We began with a nanobody of 126 residues that had no convincing way of sitting on its target, an SMI1/KNR4 family protein from Planctomycetia. Every structure and binding effect here was computed rather than observed.

Here was the target: MNERLRQLLVAAWHACPEEERHPPAAEGDLRAFEVEFGTIPPAFREYLTVCGGRVGGDGEWIDGLPELADSHRQFRADNEFWHMRGVFIIGWDGGGNPFGIELSSGRVLVEDHDFGGIHEMAPSFPAFLAAGLSPNAEPGAAPDTAG

And here was the starting nanobody: QVQLVESGGGLVQAGGSLRLSCAASGNIRSINRRGWYRQTPGSQRELVATIKYEGIDSAGNTNYVDSVKGRFTISGDNAKNTVYLQMSSLKPEDTAVYYCNLINIIPGPGRYEFYWGQGTQVTVSS

Modelled complex:
Amino acid sequence: MNERLRQLLVAAWHACPEEERHPPAAEGDLRAFEVEFGTIPPAFREYLTVCGGRVGGDGEWIDGLPELADSHRQFRADNEFWHMRGVFIIGWDGGGNPFGIELSSGRVLVEDHDFGGIHEMAPSFPAFLAAGLSPNAEPGAAPDTAG
Amino acid sequence: QVQLVESGGGLVQAGGSLRLSCAASGNIRSINRRGWYRQTPGSQRELVATIKYEGIDSAGNTNYVDSVKGRFTISGDNAKNTVYLQMSSLKPEDTAVYYCNLINIIPGPGRYEFYWGQGTQVTVSS
């Protein structure tokens, strides 16, 4: 991710209550995940090293490394239920829909289990993260400036 | 933990009616979504109907696949642990195993929890 986006992410991470934030992911834990589940897309891998997960979703729950393992196990176990293929799952929206990074394109896709099908949420994970931290991100923007 | 138990399946003639029940036990969150799915051999599960509760007093927001609109009704009370699928004007193509599904939505640092029942067979003859 670019330096500006990284600084927004770090600020949002510090604004998160201590009991709710994940520690930055350790390199050893990232490699252990990758042995079991495959290579983490580079932009998301960087995201986990900065904030450990959970930060930057605007009503969406972006997984930290512990949740990521469970999400992959669950998504793969329910392969007759979910239709998305070639997608690295990174979280779940507020309705329990999985979203992730399409490995072939880098797009962020969601599968809406309530008849909505598969849709693009963003053209890339950095774009997805920037949108969540900026235009509808009232919690991060308003409290810091309004006092 | 949540457990789901379906009941009410069986054999019925075309044009008939059945009412499926899904009894849930365990820790059900006030924000949750229940669904009915169906599956025939060799096919993927098809979502049939959903009811999404936005809180303890929510009436629930319902949705249906087009092929069952006007024939099937999903219902329940979020304060009660049972959700129903009322199926009317049944057709042979409605023959399937019907599965109940529950999604607990856990706000804050929480997680999503998916649960499935073991299924109940619905067979529509002739």

I'll number residues sequentially along each chain, without an antibody numbering scheme. Each mutant was built on, and compared with, the best design so far, which I'll call the working design.

## Mutant 1

For Ile105Lys with Arg111Leu, both in CDR3, the predicted effect on binding was unfavorable. The pair moved a positive charge along the loop, but neither version had a reliable placement, so I can't offer a structural reason. We kept the starting design.

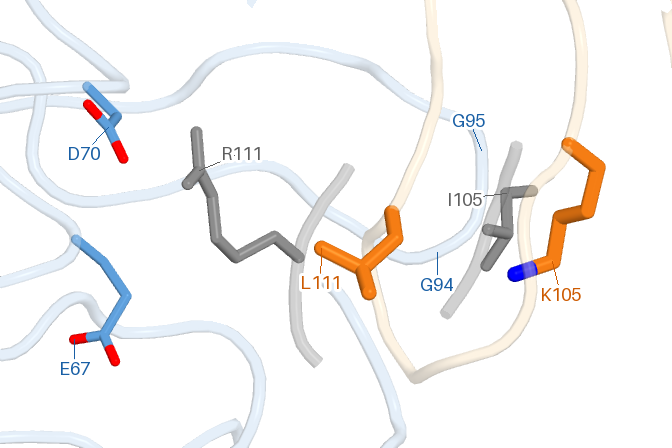
Ile105Lys and Arg111Leu, with old side chains in gray, new ones in orange, and target Glu67, Asp70, Gly94 and Gly95 in blue. These views use one predicted model apiece and draw its polar contacts as dashes; the description keeps to bonds found in a majority of the models.

## Mutant 2

With Arg33His in CDR1 and Phe114Tyr in CDR3, modelled binding was impaired. One mutation gave up a dependable positive charge and the other added a hydroxyl to a ring. The pose remained uncertain, leaving the loss unexplained, and neither was kept.

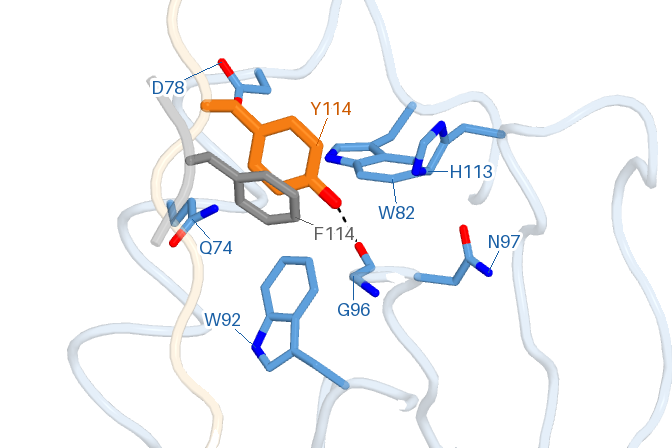
Phe114Tyr among target residues including Gln74, Asp78, Trp82 and Trp92.

## Mutant 3

Thr50Lys in CDR2 and Ile105Asn in CDR3 reduced predicted target engagement relative to the working design. They added a charge and removed a hydrophobic side chain, but no trustworthy contacts showed which mattered. We set both aside.

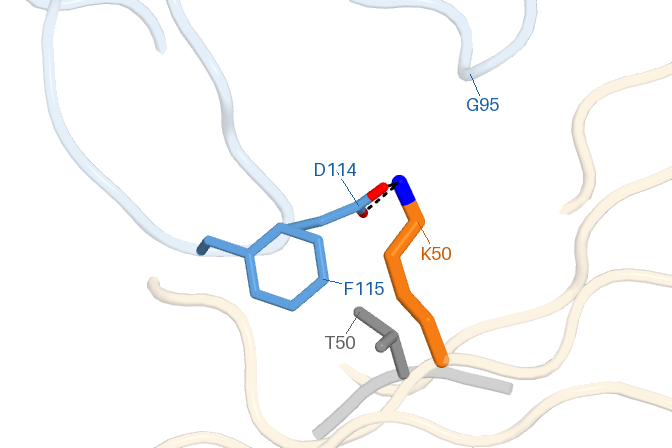
Thr50Lys with target Gly95, Asp114 and Phe115.

## Mutant 4

With Thr50Ile in CDR2 and Tyr112Arg in CDR3, the mutant was expected to roughly match the working design as a binder. Both were substantial chemical changes, although a tie between two designs without a settled pose said little about either position. The starting sequence stayed.

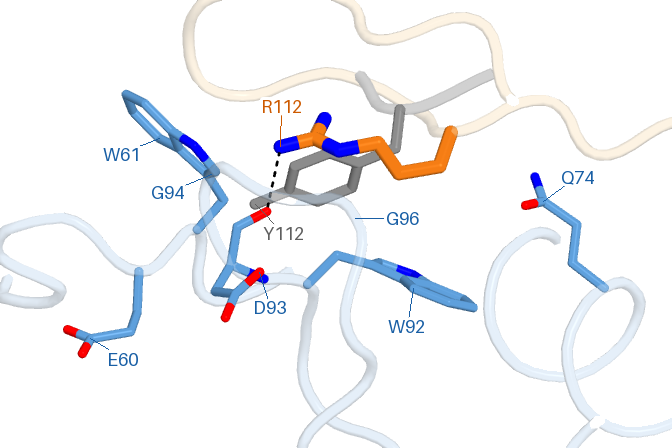
Tyr112Arg among target residues including Glu60, Trp61, Gln74 and Trp92.

## Mutant 5

Gly108Phe and Tyr112Phe left predicted affinity diminished. CDR3 gained a bulky ring in place of a flexible glycine and lost its hydroxyl at position 112. Again there was no dependable interface to interpret, and both were dropped.

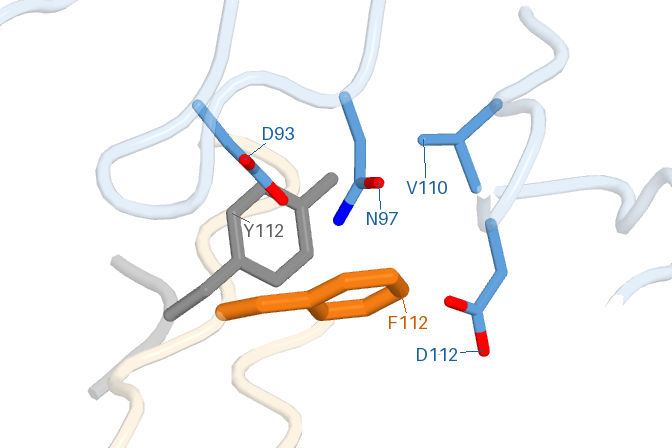
Tyr112Phe, with the old binder laid onto the new pose, beside target Asp93, Asn97, Val110 and Asp112.

## Mutant 6

Under Arg33Gln in CDR1 and Lys52Thr in CDR2, interaction with the target was predicted to be disfavored. Removing two positive charges might have weakened attraction to this acidic protein, though without a credible pose that was only a guess. Neither went forward.

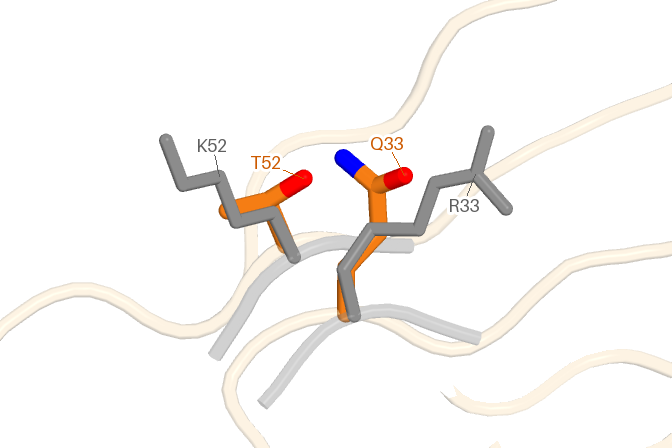
Arg33Gln and Lys52Thr, with the old binder laid onto the new pose and no target residue near enough to draw.

## Mutant 7

For Ile103Leu with Gly110Pro, both in CDR3, the computed effect on binding was favorable. Now we had a pose we could read: Leu103 rested against target His113, and Pro110 grazed target Gln74.

Leucine's different branching may have fitted the histidine ring better, while proline may have restrained the loop in a useful shape. Because they arrived together, I can't credit either alone. This became the working design.

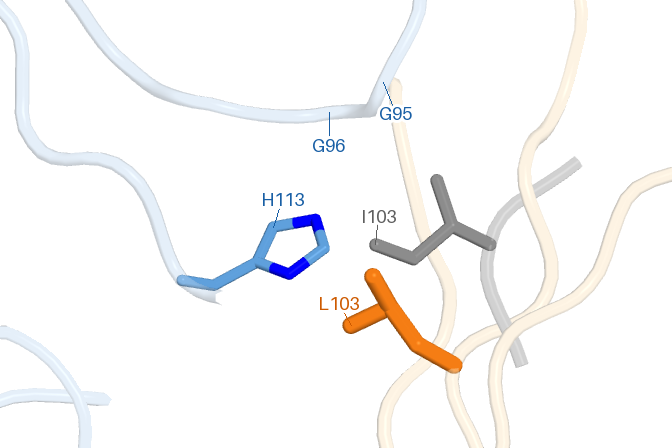
Ile103Leu with target Gly95, Gly96 and His113.

## Mutant 8

With Lys52Arg in CDR2 and Leu103Gly in CDR3, predicted binding was severely impaired. Lys52 had formed a salt bridge with target Asp114, and Leu103 had leaned on target His113; afterward, the nanobody could no longer be placed reliably. Arginine preserved the charge whereas glycine removed a whole side chain, so lost packing seemed the likelier cause. We kept neither.

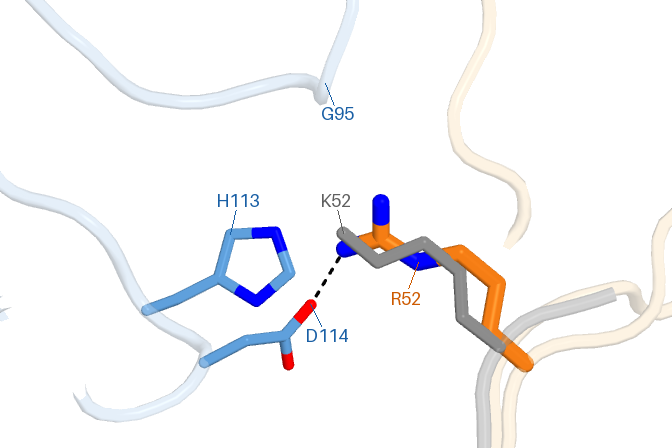
Lys52Arg with target Gly95, His113 and Asp114.

## Mutant 9

Ile105Phe and Phe114Asp, both in CDR3, greatly reduced modelled engagement. The binder's Ile105 had lain against target Gly95, and its Phe114 against target Phe81, but the mutant had no clear pose. A ring may have been too bulky at the first site, and aspartate may have been unwelcome on an aromatic surface near target Asp78. Both were discarded.

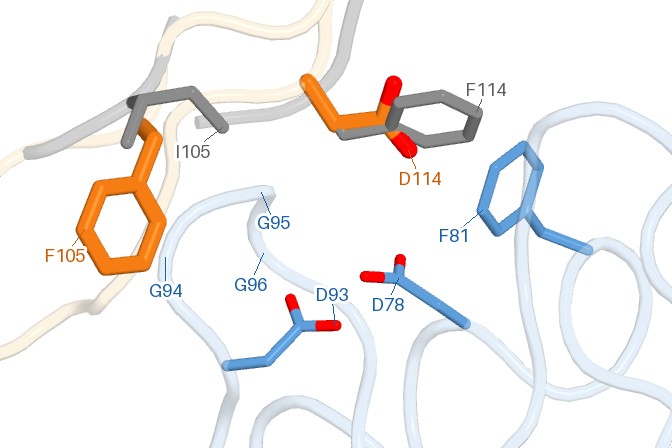
Ile105Phe and Phe114Asp, laid onto the earlier design's pose, with target residues including Asp78, Phe81 and Gly95.

## Mutant 10

With Ile31His in CDR1 and Lys52Arg in CDR2, the mutant was expected to outperform the working design. Ile31 had made no consistent contact, and His31 just brushed target Gly94. Meanwhile, the lysine's salt bridge to target Asp114 disappeared, and Arg52 found no steady partner.

Those contacts didn't explain the gain. Still, arginine was evidently tolerable here, which strengthened the suspicion against Leu103Gly earlier. We carried both mutations forward.

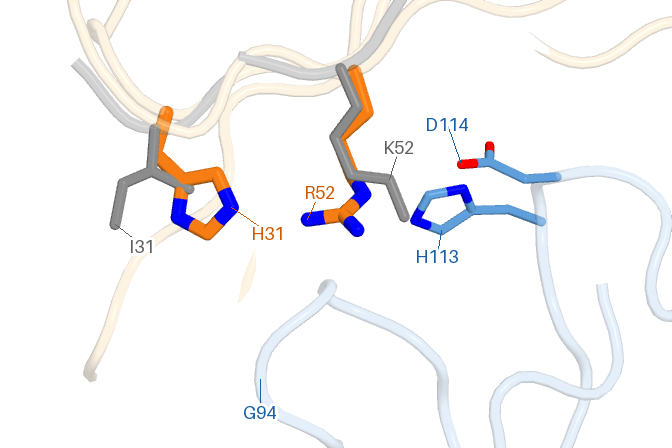
Ile31His and Lys52Arg with target Gly94, His113 and Asp114.

## Mutant 11

Arg111Ile and Tyr112Ser, neighbors in CDR3, left predicted affinity sharply diminished. Arg111 had made a salt bridge to target Asp63 and packed against target Trp92. Tyr112 had nestled among target Gln74, Asp78, Trp82 and Trp92, with hydrogen bonds to Asp78 and Trp82 and a backbone hydrogen bond to Gln74.

The mutant lost its defined pose. Isoleucine could not form a salt bridge, and serine had neither tyrosine's ring nor its reach, so either might have been responsible. The working design stood.

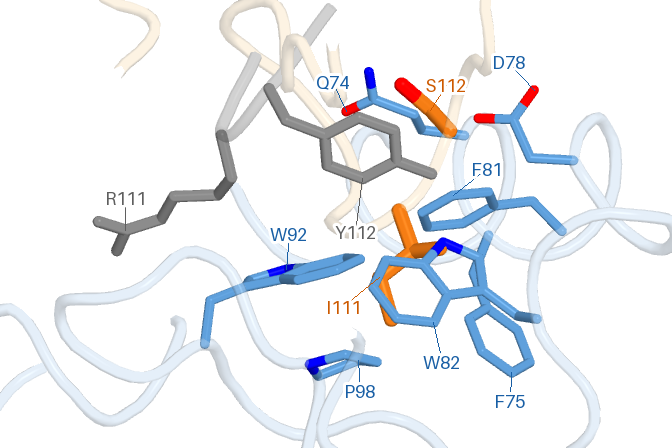
Arg111Ile and Tyr112Ser, laid onto the earlier design's pose, with target residues including Gln74, Asp78, Trp82 and Trp92.

## Mutant 12

Under Thr50Ala in CDR2 and Glu113Asp in CDR3, the modelled interaction was strongly disfavored. The binder's Thr50 had packed against target Asp114, while its Glu113 had only skimmed target Gln74. Shortening both left no reliable pose, perhaps through lost packing or because aspartate altered the loop beside the binder's Tyr112. Neither was retained.

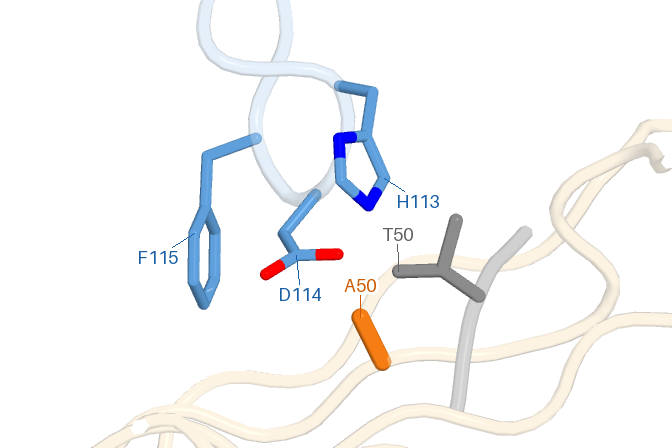
Thr50Ala with target His113, Asp114 and Phe115.

## Mutant 13

For Pro107Gly with Phe114Gln, both in CDR3, the predicted effect on binding was strongly favorable. Position 107 had no lasting target contact before or after. The binder's Phe114 had packed against target Asp78 and Phe81; Gln114 kept the Phe81 contact and hydrogen-bonded to Asp78. The binder's Leu103 also gained contact with target Phe81.

An amide could give that carboxylate a hydrogen bond that a phenyl ring could not, which made an appealing explanation. But glycine might also have let the loop settle differently. Both joined the working design.

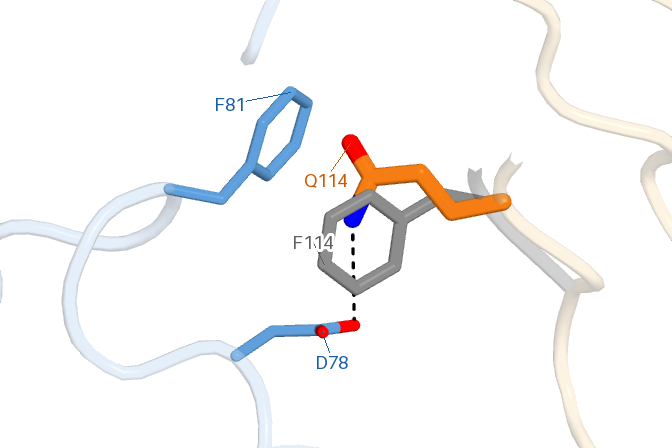
Phe114Gln with target Asp78 and Phe81.

## Mutant 14

With Arg52Tyr in CDR2 and Ile105Phe in CDR3, computed binding was badly impaired. Arg52 had lightly touched target Gly94, Gly95 and Asp114, whereas Tyr52 pressed against target Asp93, Gly94 and Gly95. Phe105 covered both target glycines, where isoleucine had met only Gly95.

But the pose shifted. The binder's Pro109 moved from target Asp70 to Trp92, and its Arg111 lost both the packing against Trp92 and a backbone hydrogen bond to target Gln74. The rings may have won local contact by displacing the rest of the interface. We dropped them.

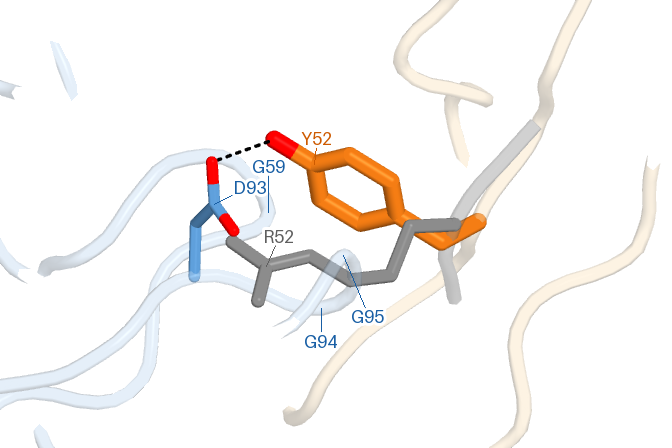
Arg52Tyr, with the old binder laid onto the new pose, beside target Gly59, Asp93, Gly94 and Gly95.

## Mutant 15

Ile56Pro in CDR2 and Gly108Arg in CDR3 greatly reduced predicted engagement. Neither original residue had held a steady target contact, yet the pose became uncertain, so direct contacts offered no explanation. Adding a proline and removing a glycine may each have restricted a loop's backbone. The working design was unchanged.

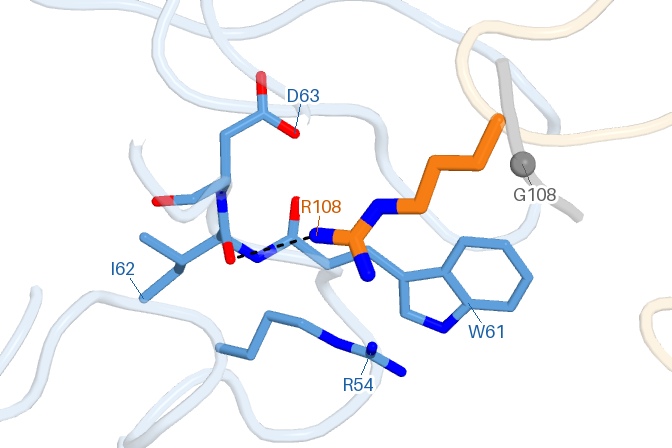
Gly108Arg with target Arg54, Trp61, Ile62 and Asp63.

## Mutant 16

Against Gly108Arg with Glu113Asp, both in CDR3, the working design was expected to remain by far the better binder. Arg108 gained packing against target Trp61, and binder position 113 had no stable partner either way. However, the binder's Arg111 lost its backbone hydrogen bond to target Gln74, suggesting a disturbed loop. Each mutation had now appeared in two large losses, never alone, and neither was kept.

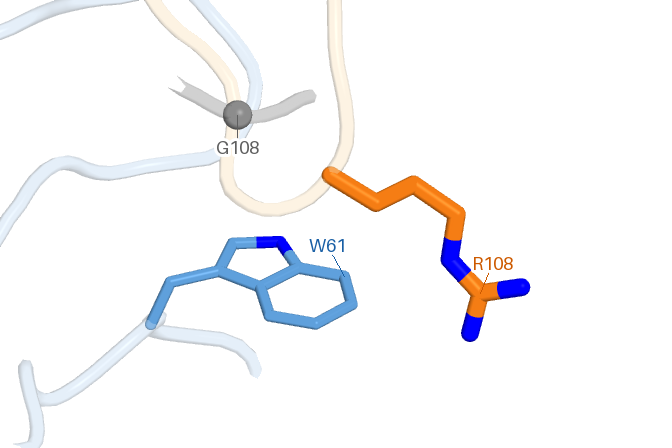
Gly108Arg with target Trp61.

## Mutant 17

Arg33Lys in CDR1 and Pro110Thr in CDR3 left predicted affinity far lower. Arg33 had packed against target His113 and Asp114, hydrogen-bonding to the backbone of the former and forming a salt bridge with the latter. Pro110 had merely grazed target Gln74.

No dependable pose survived. Lysine kept the charge but perhaps could not serve both partners as arginine's broad guanidinium group had, and losing proline may have loosened CDR3. We left both behind.

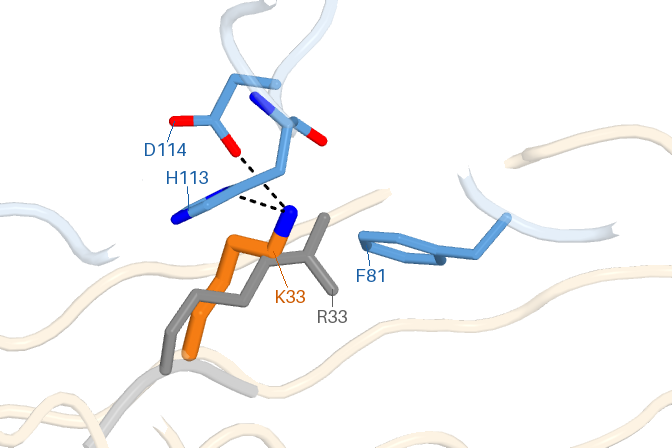
Arg33Lys with target Phe81, His113 and Asp114.

## Where we arrived

The best design was mutant 13, predicted to bind far better than the start, with a confidently modelled interface. It carried Ile31His, Lys52Arg, Ile103Leu, Pro107Gly, Gly110Pro and Phe114Gln.

Here was its sequence: QVQLVESGGGLVQAGGSLRLSCAASGNIRSHNRRGWYRQTPGSQRELVATIRYEGIDSAGNTNYVDSVKGRFTISGDNAKNTVYLQMSSLKPEDTAVYYCNLLNIIGGPPRYEQYWGQGTQVTVSS

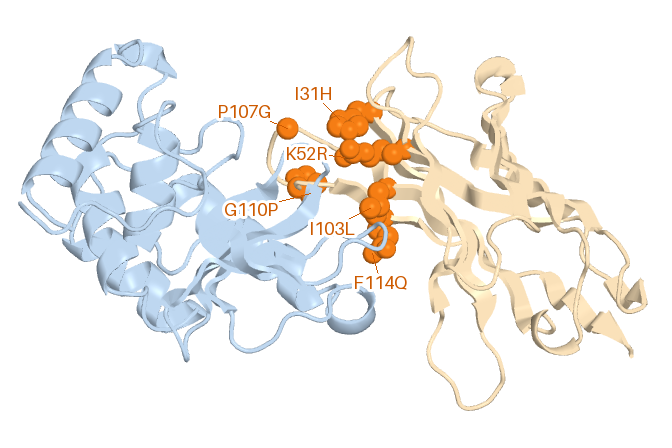
The whole final complex, with the target in pale blue, the binder in pale orange, and side chains that differ from the start as orange spheres.

So what did this target want? The predictions favored a CDR3 that combined packing with hydrogen bonding on a surface of aromatic and acidic residues. Tyrosine at 112 met target Gln74, Asp78, Trp82 and Trp92. Arginine at 111 lay against target Trp61 and Trp92, and glutamine at 114 spanned target Asp78 and Phe81. Medium-sized aliphatic residues served alongside them, with Leu103 on target Phe81 and His113, and Ile105 on target Gly95. The binder's Pro109 rested on target Asp70.

Outside CDR3, the favored design used arginine at 33 to engage target His113 and Asp114, with threonine at 50 also against Asp114. The framework took part too: Leu47, Asn63 and Val65 gathered around target Phe115, and Trp116 met target Phe81.

The predictions also favored keeping glycines at binder positions 107 and 108 and proline at 110, perhaps for loop shape. They went against mutants that trimmed the side chains at 50, 103, 112 or 113, put rings at 52 or 105, replaced Arg33, or placed an acid at 114. Since every mutation came with a partner, I'd take these as predicted preferences of pairs, with each residue's share still to be tested.